# Editing a nanobody against a DUF3830 family protein

The target was a DUF3830 family protein, or possibly one domain of it, from a Candidatus Helarchaeota archaeon.

Target sequence: MDKIKFITQFGEIVAELKKEWNPKTVEAILKSLPMKYKVILQTWGEEIFFFLPDFDFLKTLGKENAQIELEVGDVAFWPRDPACCIFFGKTPLSKGEKPVAFEPVNVFGRVIQGMDILFQLTNGDLILMETIED

Starting nanobody: QVQLVESGGGLVQPGGSLRLSCVASGFTLSDSFMNWFRQAPGKEREFVAGVFTVVDVTYYADSVKGRFTVSRDDAKNTVYLQMNSLKPEDTGVYYCKREERYTGDQLWGQGTQVTVSS

The predicted pose of the binder on its target:
């Protein structure tokens, strides 16, 4: 499995998994699928995040190769809550055009299709996250 | 029972300072994005500054960076906005907003007027 999708009322967002960088995070995310989430719109930038289920294997995953300096399109795991984050532009901590997280995150994917849909999501929208069969 | 009450607004000359307070009742500041917005007459509310209380990270709109500082006092359940080097374009009604991190539930205060004029 090399890809996941996020199904929304505005269409599908497709991300490629970054198995080499954070393999434990990718494994944990795939183990939790399919999932349905409530989107939390952030007022501090071009980032959405949504809380992941309260599974012990997600709660205990922790940091892997965690980072705060990100690329546009990065899909990441935030250990604290835990949560899934999608970065589609500047955040309030950015000094340039690239996203900066407010706490280290495990990047596990990269959006390859549907970036425009991210700009249409609002607080309370539902997202279904699932694998892409092939 | 839950509310946010802003205070500390007023009339000030350009270059002056004000400190706004946002007192929370019915909940603690934990697990929150605590944000300040402002609204000039005839315009939409715009983001000014905030803090994510879980990790104590503050953040600012470009127009206020270096002039405004967000702080908090958990014992008083209060968030502050220290506004220095005020300009006429800072004029507006300033609102405190809480966004609960798990639900995204939003709570607005009633606002406090800030007028920067000579």
């Amino acid at each position: 499995m090399d890809k996941i999708k996020f199904i929304t009322q505005f269409g599908e967002i497709v991300a490629e998994l970054k198995k080499e960088w954070n393999p434990k995070t990718v494994e944990a995310i795939l183990k939790s699928l399919p999932m349905k989430y409530k989107v939390i719109l952030q007022t501090w930038g071009e980032e959405i995040f949504f809380f992941l289920p309260d599974f012990d294997f997600l709660k205990t995953l922790g940091k892997e190769n965690a980072q705060i300096e990100l690329e546009v399109g990065d899909v990441a795991f935030w250990p604290r809550d835990p949560a899934c984050c999608i970065f589609f532009g500047k955040t309030p901590l950015s000094k340039g055009e690239k996203p900066v997280a407010f706490e280290p995150v495990n990047v596990f994917g990269r959006v390859i299709q549907g970036m425009d849909i991210l700009f249409q999501l609002t607080n309370g929208d539902l997202i279904l996250m699932e694998t892409i069969e092939d | 029972q839950v509310q946010l009450v802003e205070s500390g607004g007023g009339l000030v000359q350009p270059g002056g300072s004000l400190r706004l307070s946002c007192v929370a009742s019915g909940f603690t500041l934990s697990d929150s994005f605590m944000n300040w917005f402002r609204q000039a007459p005839g315009k939409e509310r715009e983001f000014v500054a905030g803090v994510f209380t879980v990790v104590d990270v503050t953040y600012y709109a470009d127009s206020v960076k270096g002039r405004f500082t967000v702080s908090r006092d958990d014992a008083k359940n209060t968030v502050y906005l220290q506004m220095n080097s005020l300009k006429p374009e800072d004029t507006g009604v300033y609102y405190c907003k809480r966004e609960e991190r798990y639900t995204g539930d939003q709570l607005w205060g009633q606002g406090t007027q800030v007028t920067v004029s000579s």

The site spanned target strands bearing Phe51 and Trp78, and loops mixing hydrophobic residues (Trp44, Leu93, Phe102) with polar ones (Gln42, Thr43, Arg80, Asp81).

All structures and outcomes here were model predictions, not experimental results. Numbering is sequential along each chain and follows no antibody scheme. Edited residues are the nanobody's, their contact partners are the target's, and the parent is the best design so far.

## 1. Positions 33 and 54

The first design changed phenylalanine 33 to tryptophan in CDR1 and valine 54 to tyrosine in CDR2. Phe33 had rested against Gln42, Trp44 and Phe49, and Val54 against Arg80. The predicted effect was negative. No reliable pose emerged, perhaps because the larger side chains crowded the interface.

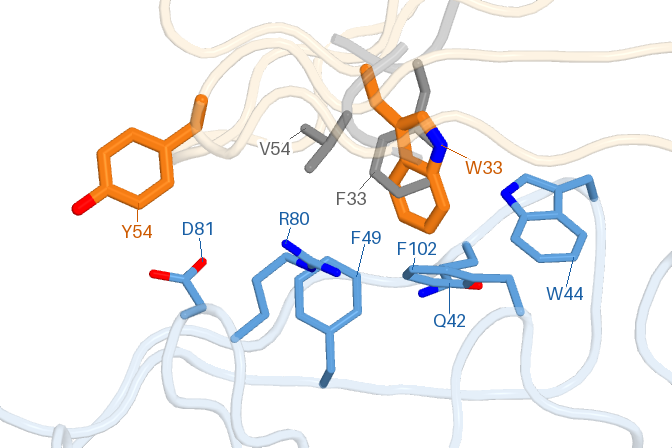
Phenylalanine 33 to tryptophan and valine 54 to tyrosine near target Trp44 and Arg80, with old side chains gray, new ones orange and target residues blue. In every panel, a dashed line is a polar contact in that particular model; only those that persist from model to model count as bonds in the text.

## 2. Positions 59 and 102

Tyrosine 59 to valine replaced a CDR2 ring lying on Trp44 and Pro92, and tyrosine 102 to valine a CDR3 ring on Phe51. Together they had a negative predicted effect and left the placement uncertain. Valine may have been too short to reach those partners.

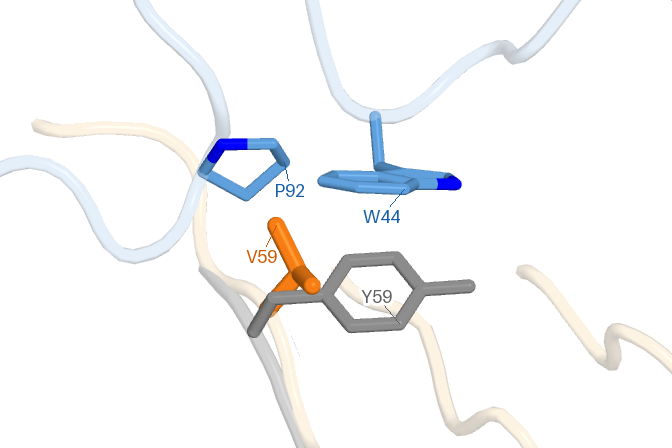
Tyrosine 59 to valine, overlaid on the parent's pose beside target Trp44 and Pro92.

## 3. Positions 55 and 104

Next came valine 55 to tyrosine and glycine 104 to glutamine. In CDR2, Val55 had touched Arg80 and Glu103; in CDR3, Gly104 had made a backbone hydrogen bond to Asn123. The predicted effect was negative, without a dependable pose. Either position may have lacked room.

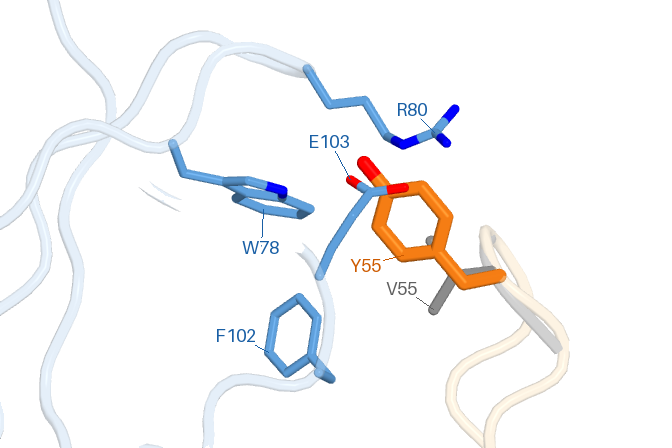
Valine 55 to tyrosine, overlaid on the parent's pose near target Arg80 and Glu103.

## 4. Positions 35 and 59

Asparagine 35 to lysine changed a CDR1 residue hydrogen-bonded to Thr43, and tyrosine 59 to lysine changed the ring on Trp44 and Pro92. This pair was negative in predicted effect and could not be placed reliably. Flexible, charged lysines plausibly suited these close contacts poorly.

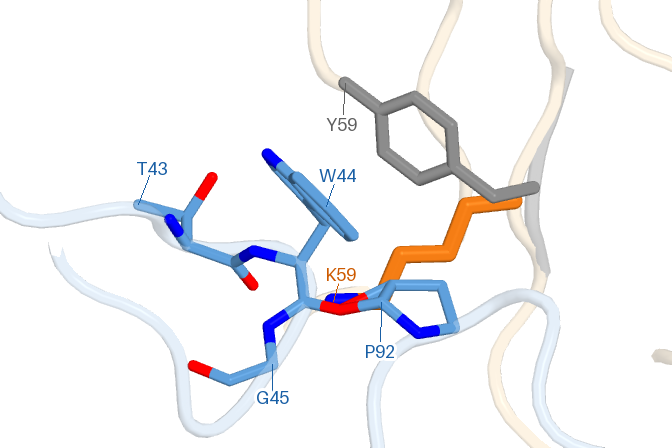
Tyrosine 59 to lysine, superposed on the parent's pose near target Trp44 and Pro92.

## 5. Positions 57 and 102

Valine 57 to leucine, at CDR2's contact with Leu93, accompanied tyrosine 102 to phenylalanine, against Phe51. The predicted effect was negative. Both edits were conservative, and no trustworthy contacts were available to explain the loss.

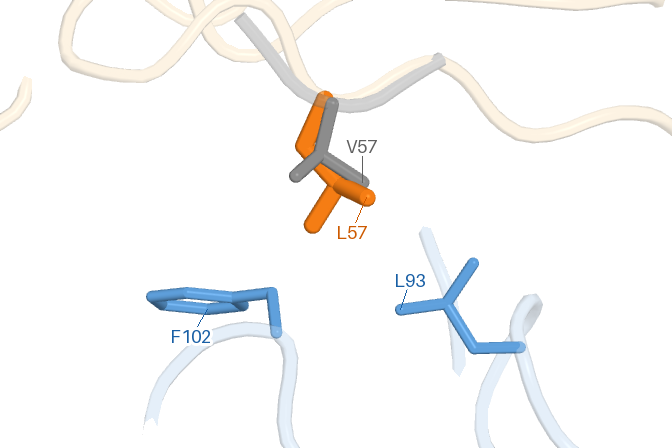
Valine 57 to leucine, overlaid on the parent's pose beside target Leu93 and Phe102.

## 6. Positions 102 and 104

This design combined tyrosine 102 to arginine with glycine 104 to alanine. The tyrosine had lain against Phe51, while the glycine backbone bonded to Asn123. The predicted effect was strongly positive, and this became the parent.

Arg102 kept the Phe51 contact and added a salt bridge to Asp81. Ala104 only grazed the target and lacked glycine's hydrogen bond, but nanobody Glu100 and Arg101 gained backbone hydrogen bonds to Gln42. Arginine can lie along a ring while pairing with a carboxylate, which probably helped, although neither edit was tested alone.

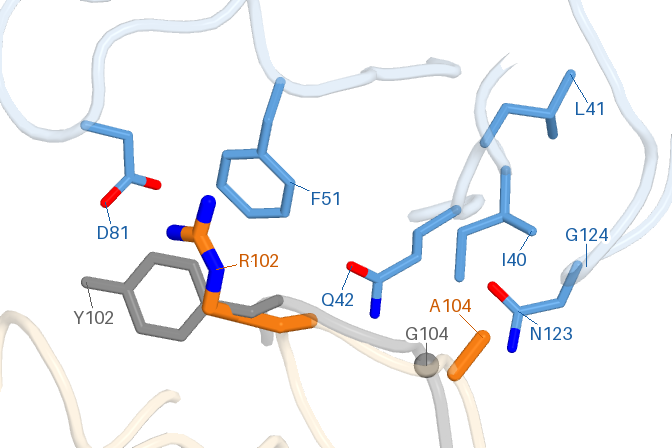
Tyrosine 102 to arginine and glycine 104 to alanine, with target Gln42, Phe51, Asp81 and Asn123.

## 7. Positions 33 and 59

The edits were phenylalanine 33 to serine and tyrosine 59 to methionine. In the new parent, Phe33 met target Trp44, Phe49 and Phe102, while Tyr59 covered Trp44, Pro92 and Leu93. A negative predicted effect followed. The nanobody sat differently, with Ser33 hydrogen-bonded to Gln42 and Met59 against target Trp44 and Phe102, suggesting that one or both rings had helped orient it.

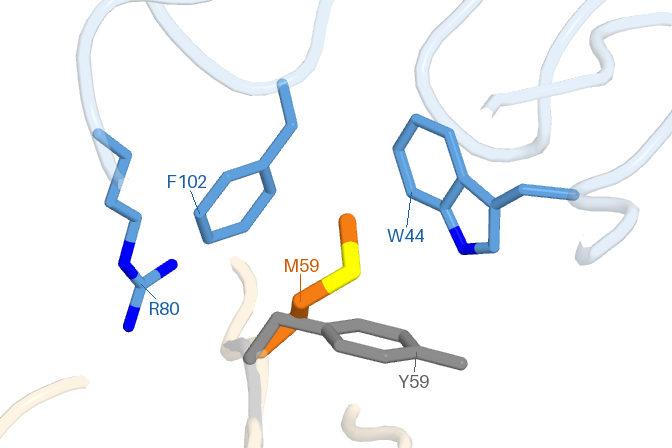
Tyrosine 59 to methionine near target Trp44 and Phe102, with the parent laid onto the new pose.

## 8. Positions 101 and 104

Arginine 101 to phenylalanine was paired with alanine 104 to glycine. Arg101 had touched Phe51, bonded to Gln42 and formed a salt bridge with Asp81; Ala104 had made only glancing contacts. The predicted effect was roughly neutral, so the parent stayed.

Phe101 retained the backbone bond to Gln42 and nestled among Phe49, Phe51 and Trp78, while Gly104 remained peripheral. Aromatic packing may have offset the lost salt bridge.

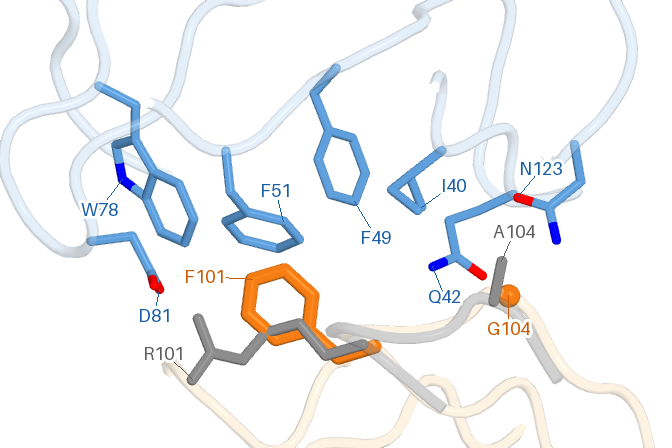
Arginine 101 to phenylalanine and alanine 104 to glycine, with target Phe49, Phe51, Trp78 and Asn123.

## 9. Positions 58 and 59

In CDR2, threonine 58 to valine altered a residue brushing Leu93, and tyrosine 59 to phenylalanine altered the ring over Trp44, Pro92 and Leu93. The predicted effect was strongly negative, with no convincing pose. Each edit removed a hydroxyl, but the parent's contacts did not explain so large a cost.

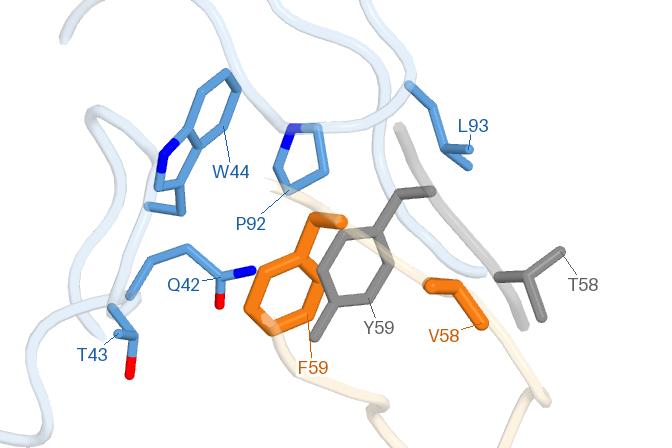
Threonine 58 to valine and tyrosine 59 to phenylalanine, with target Trp44, Pro92 and Leu93.

## 10. Positions 33 and 99

Phenylalanine 33 to leucine came with glutamate 99 to leucine. Phe33 had occupied the aromatic patch around Trp44, while CDR3's Glu99 skimmed Gln42, Thr43 and Asn123. A large negative predicted effect resulted, and the placement was unresolved. Losing the ring or putting a hydrocarbon among polar groups could have been responsible.

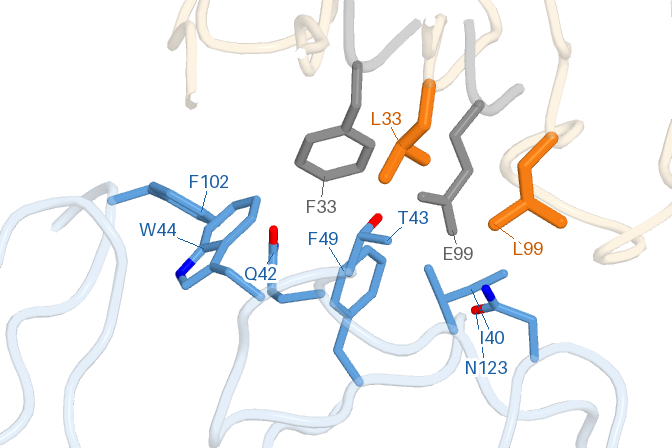
Phenylalanine 33 to leucine and glutamate 99 to leucine, with target Gln42, Thr43 and Trp44.

## 11. Positions 52 and 104

Phenylalanine 52 to asparagine replaced a CDR2 ring against target Trp78 and Phe102, while alanine 104 to serine changed a light contact near Asn123. The predicted effect was sharply negative. No pose was credible; a small amide would probably cover those aromatics poorly, though serine may have contributed.

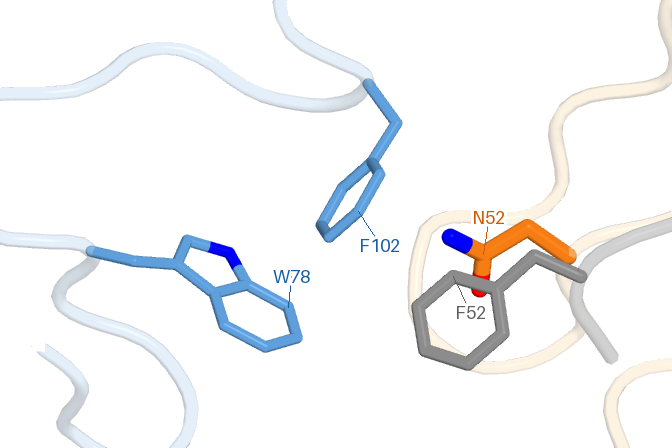
Phenylalanine 52 to asparagine, overlaid on the parent's pose beside target Trp78 and Phe102.

## 12. Positions 58 and 59

Here the edits were threonine 58 to aspartate, at the edge of Leu93, and tyrosine 59 to glutamate, over Trp44, Pro92 and Leu93. Their predicted effect was strongly negative, leaving the orientation uncertain. Adjacent carboxylates would likely be costly to bury against this hydrophobic patch.

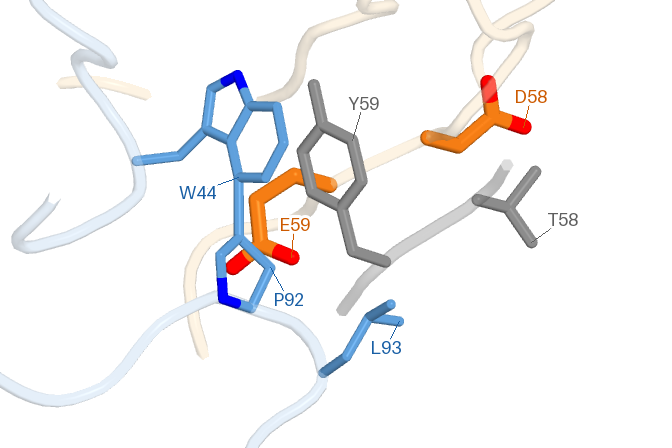
Threonine 58 to aspartate and tyrosine 59 to glutamate, with target Trp44, Pro92 and Leu93.

## 13. Positions 33 and 52

Phenylalanine 33 to tryptophan and phenylalanine 52 to aspartate changed rings that lay on Trp44 and Trp78 respectively and shared target Phe102. The predicted effect was heavily negative, and no reliable arrangement appeared. Extra bulk at 33, charge at 52, or both may have disrupted the packing.

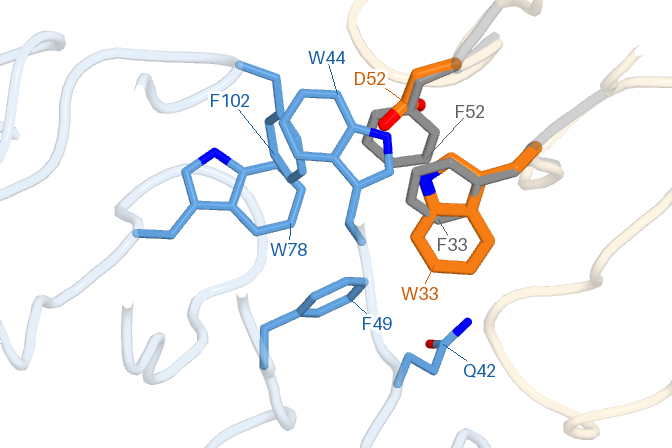
Phenylalanine 33 to tryptophan and phenylalanine 52 to aspartate, superposed on the parent's pose near target Trp44, Trp78 and Phe102.

## 14. Positions 59 and 104

Tyrosine 59 to leucine accompanied alanine 104 to glutamate. The tyrosine had covered Trp44, Pro92 and Leu93, and the alanine had grazed Ile40 and its neighbors. Again the predicted effect was strongly negative, without a settled pose. Leucine may have been a poor substitute for a flat ring, or glutamate awkward at 104.

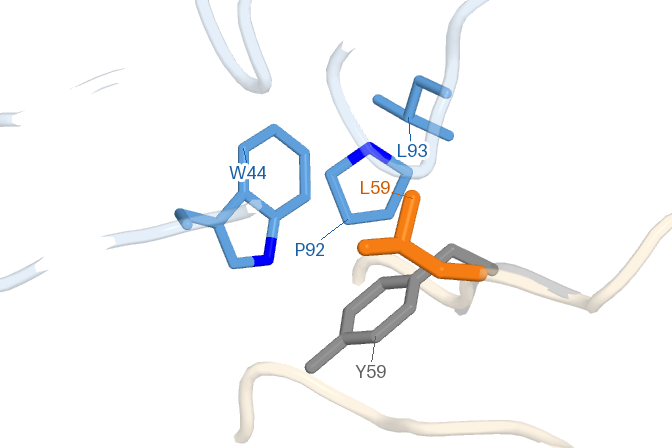
Tyrosine 59 to leucine, overlaid on the parent's pose near target Trp44, Pro92 and Leu93.

## 15. Positions 103 and 104

Threonine 103 to leucine and alanine 104 to glutamine changed two CDR3 residues in light contact with Ile40. The predicted effect proved strongly negative, and the nanobody could not be positioned with confidence. As in designs 3 and 14, a long side chain at 104 may not have fitted.

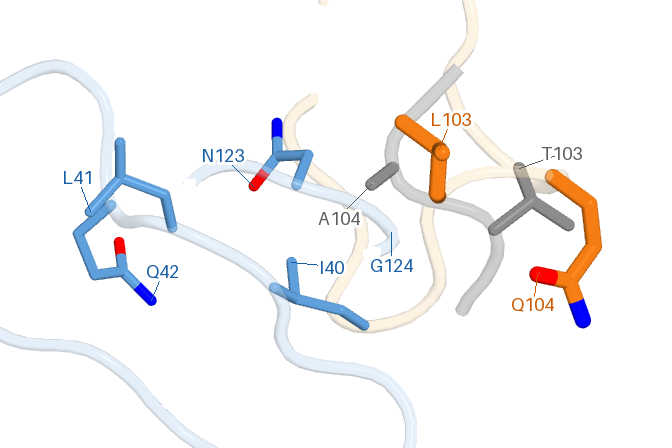
Threonine 103 to leucine and alanine 104 to glutamine, with target Ile40, Gln42 and Asn123.

## 16. Positions 58 and 101

Threonine 58 to methionine was combined with arginine 101 to tyrosine. Thr58 had brushed Leu93, while Arg101 engaged Gln42, Phe51 and Asp81. The predicted effect was positive, and both edits were kept.

Met58 still only brushed Leu93. Tyr101 preserved the backbone bond to Gln42, packed against Phe51, Trp78 and Asp81, and hydrogen-bonded to Asp81. Elsewhere, nanobody Val55 gained contact with target Phe102, and nanobody Glu100 lost its bond to Gln42. Tyrosine seemed to unite phenylalanine's packing with a polar link like arginine's, although methionine's contribution could not be separated.

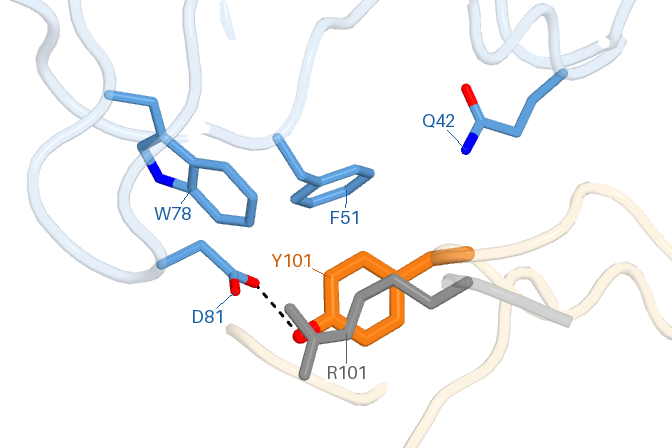
Arginine 101 to tyrosine, with target Gln42, Phe51, Trp78 and Asp81.

## What the predictions favored

Design 16 was the best overall, carrying Met58, Tyr101, Arg102 and Ala104. It was predicted to be far better than the start, with moderate confidence in its interface.

Final nanobody: QVQLVESGGGLVQPGGSLRLSCVASGFTLSDSFMNWFRQAPGKEREFVAGVFTVVDVMYYADSVKGRFTVSRDDAKNTVYLQMNSLKPEDTGVYYCKREEYRTADQLWGQGTQVTVSS

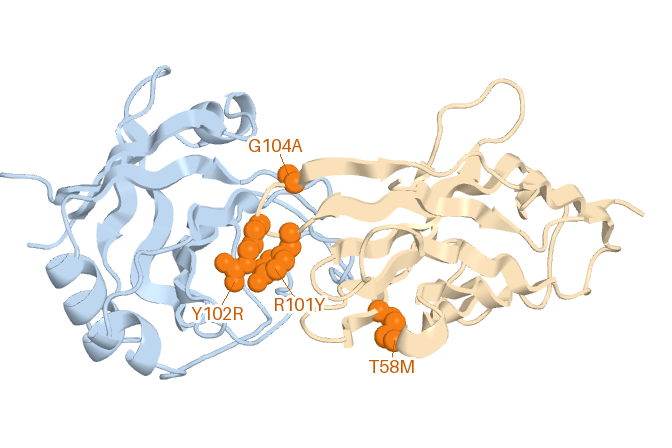
The final complex, with the target pale blue, the nanobody pale orange and side chains differing from the start as orange spheres.

The predictions favored keeping nanobody Phe33 and Tyr59 against target Trp44, and nanobody Phe52 against target Trp78 and Phe102, flanked by compact valines at 55 and 57. In CDR3, they favored side chains able to engage both target Phe51 and Asp81: tyrosine at 101 and arginine at 102. Nanobody Lys97 and Glu99 supplied hydrogen bonds to target Thr43, while the backbone at 101 and 103 bonded to target Gln42 and Asn123 respectively.

Because edits came in pairs, individual preferences remained inferences. With that caution, the predictions argued against replacing the rings at 33, 52 and 59, putting charges on the hydrophobic patches, or placing a long side chain at 104.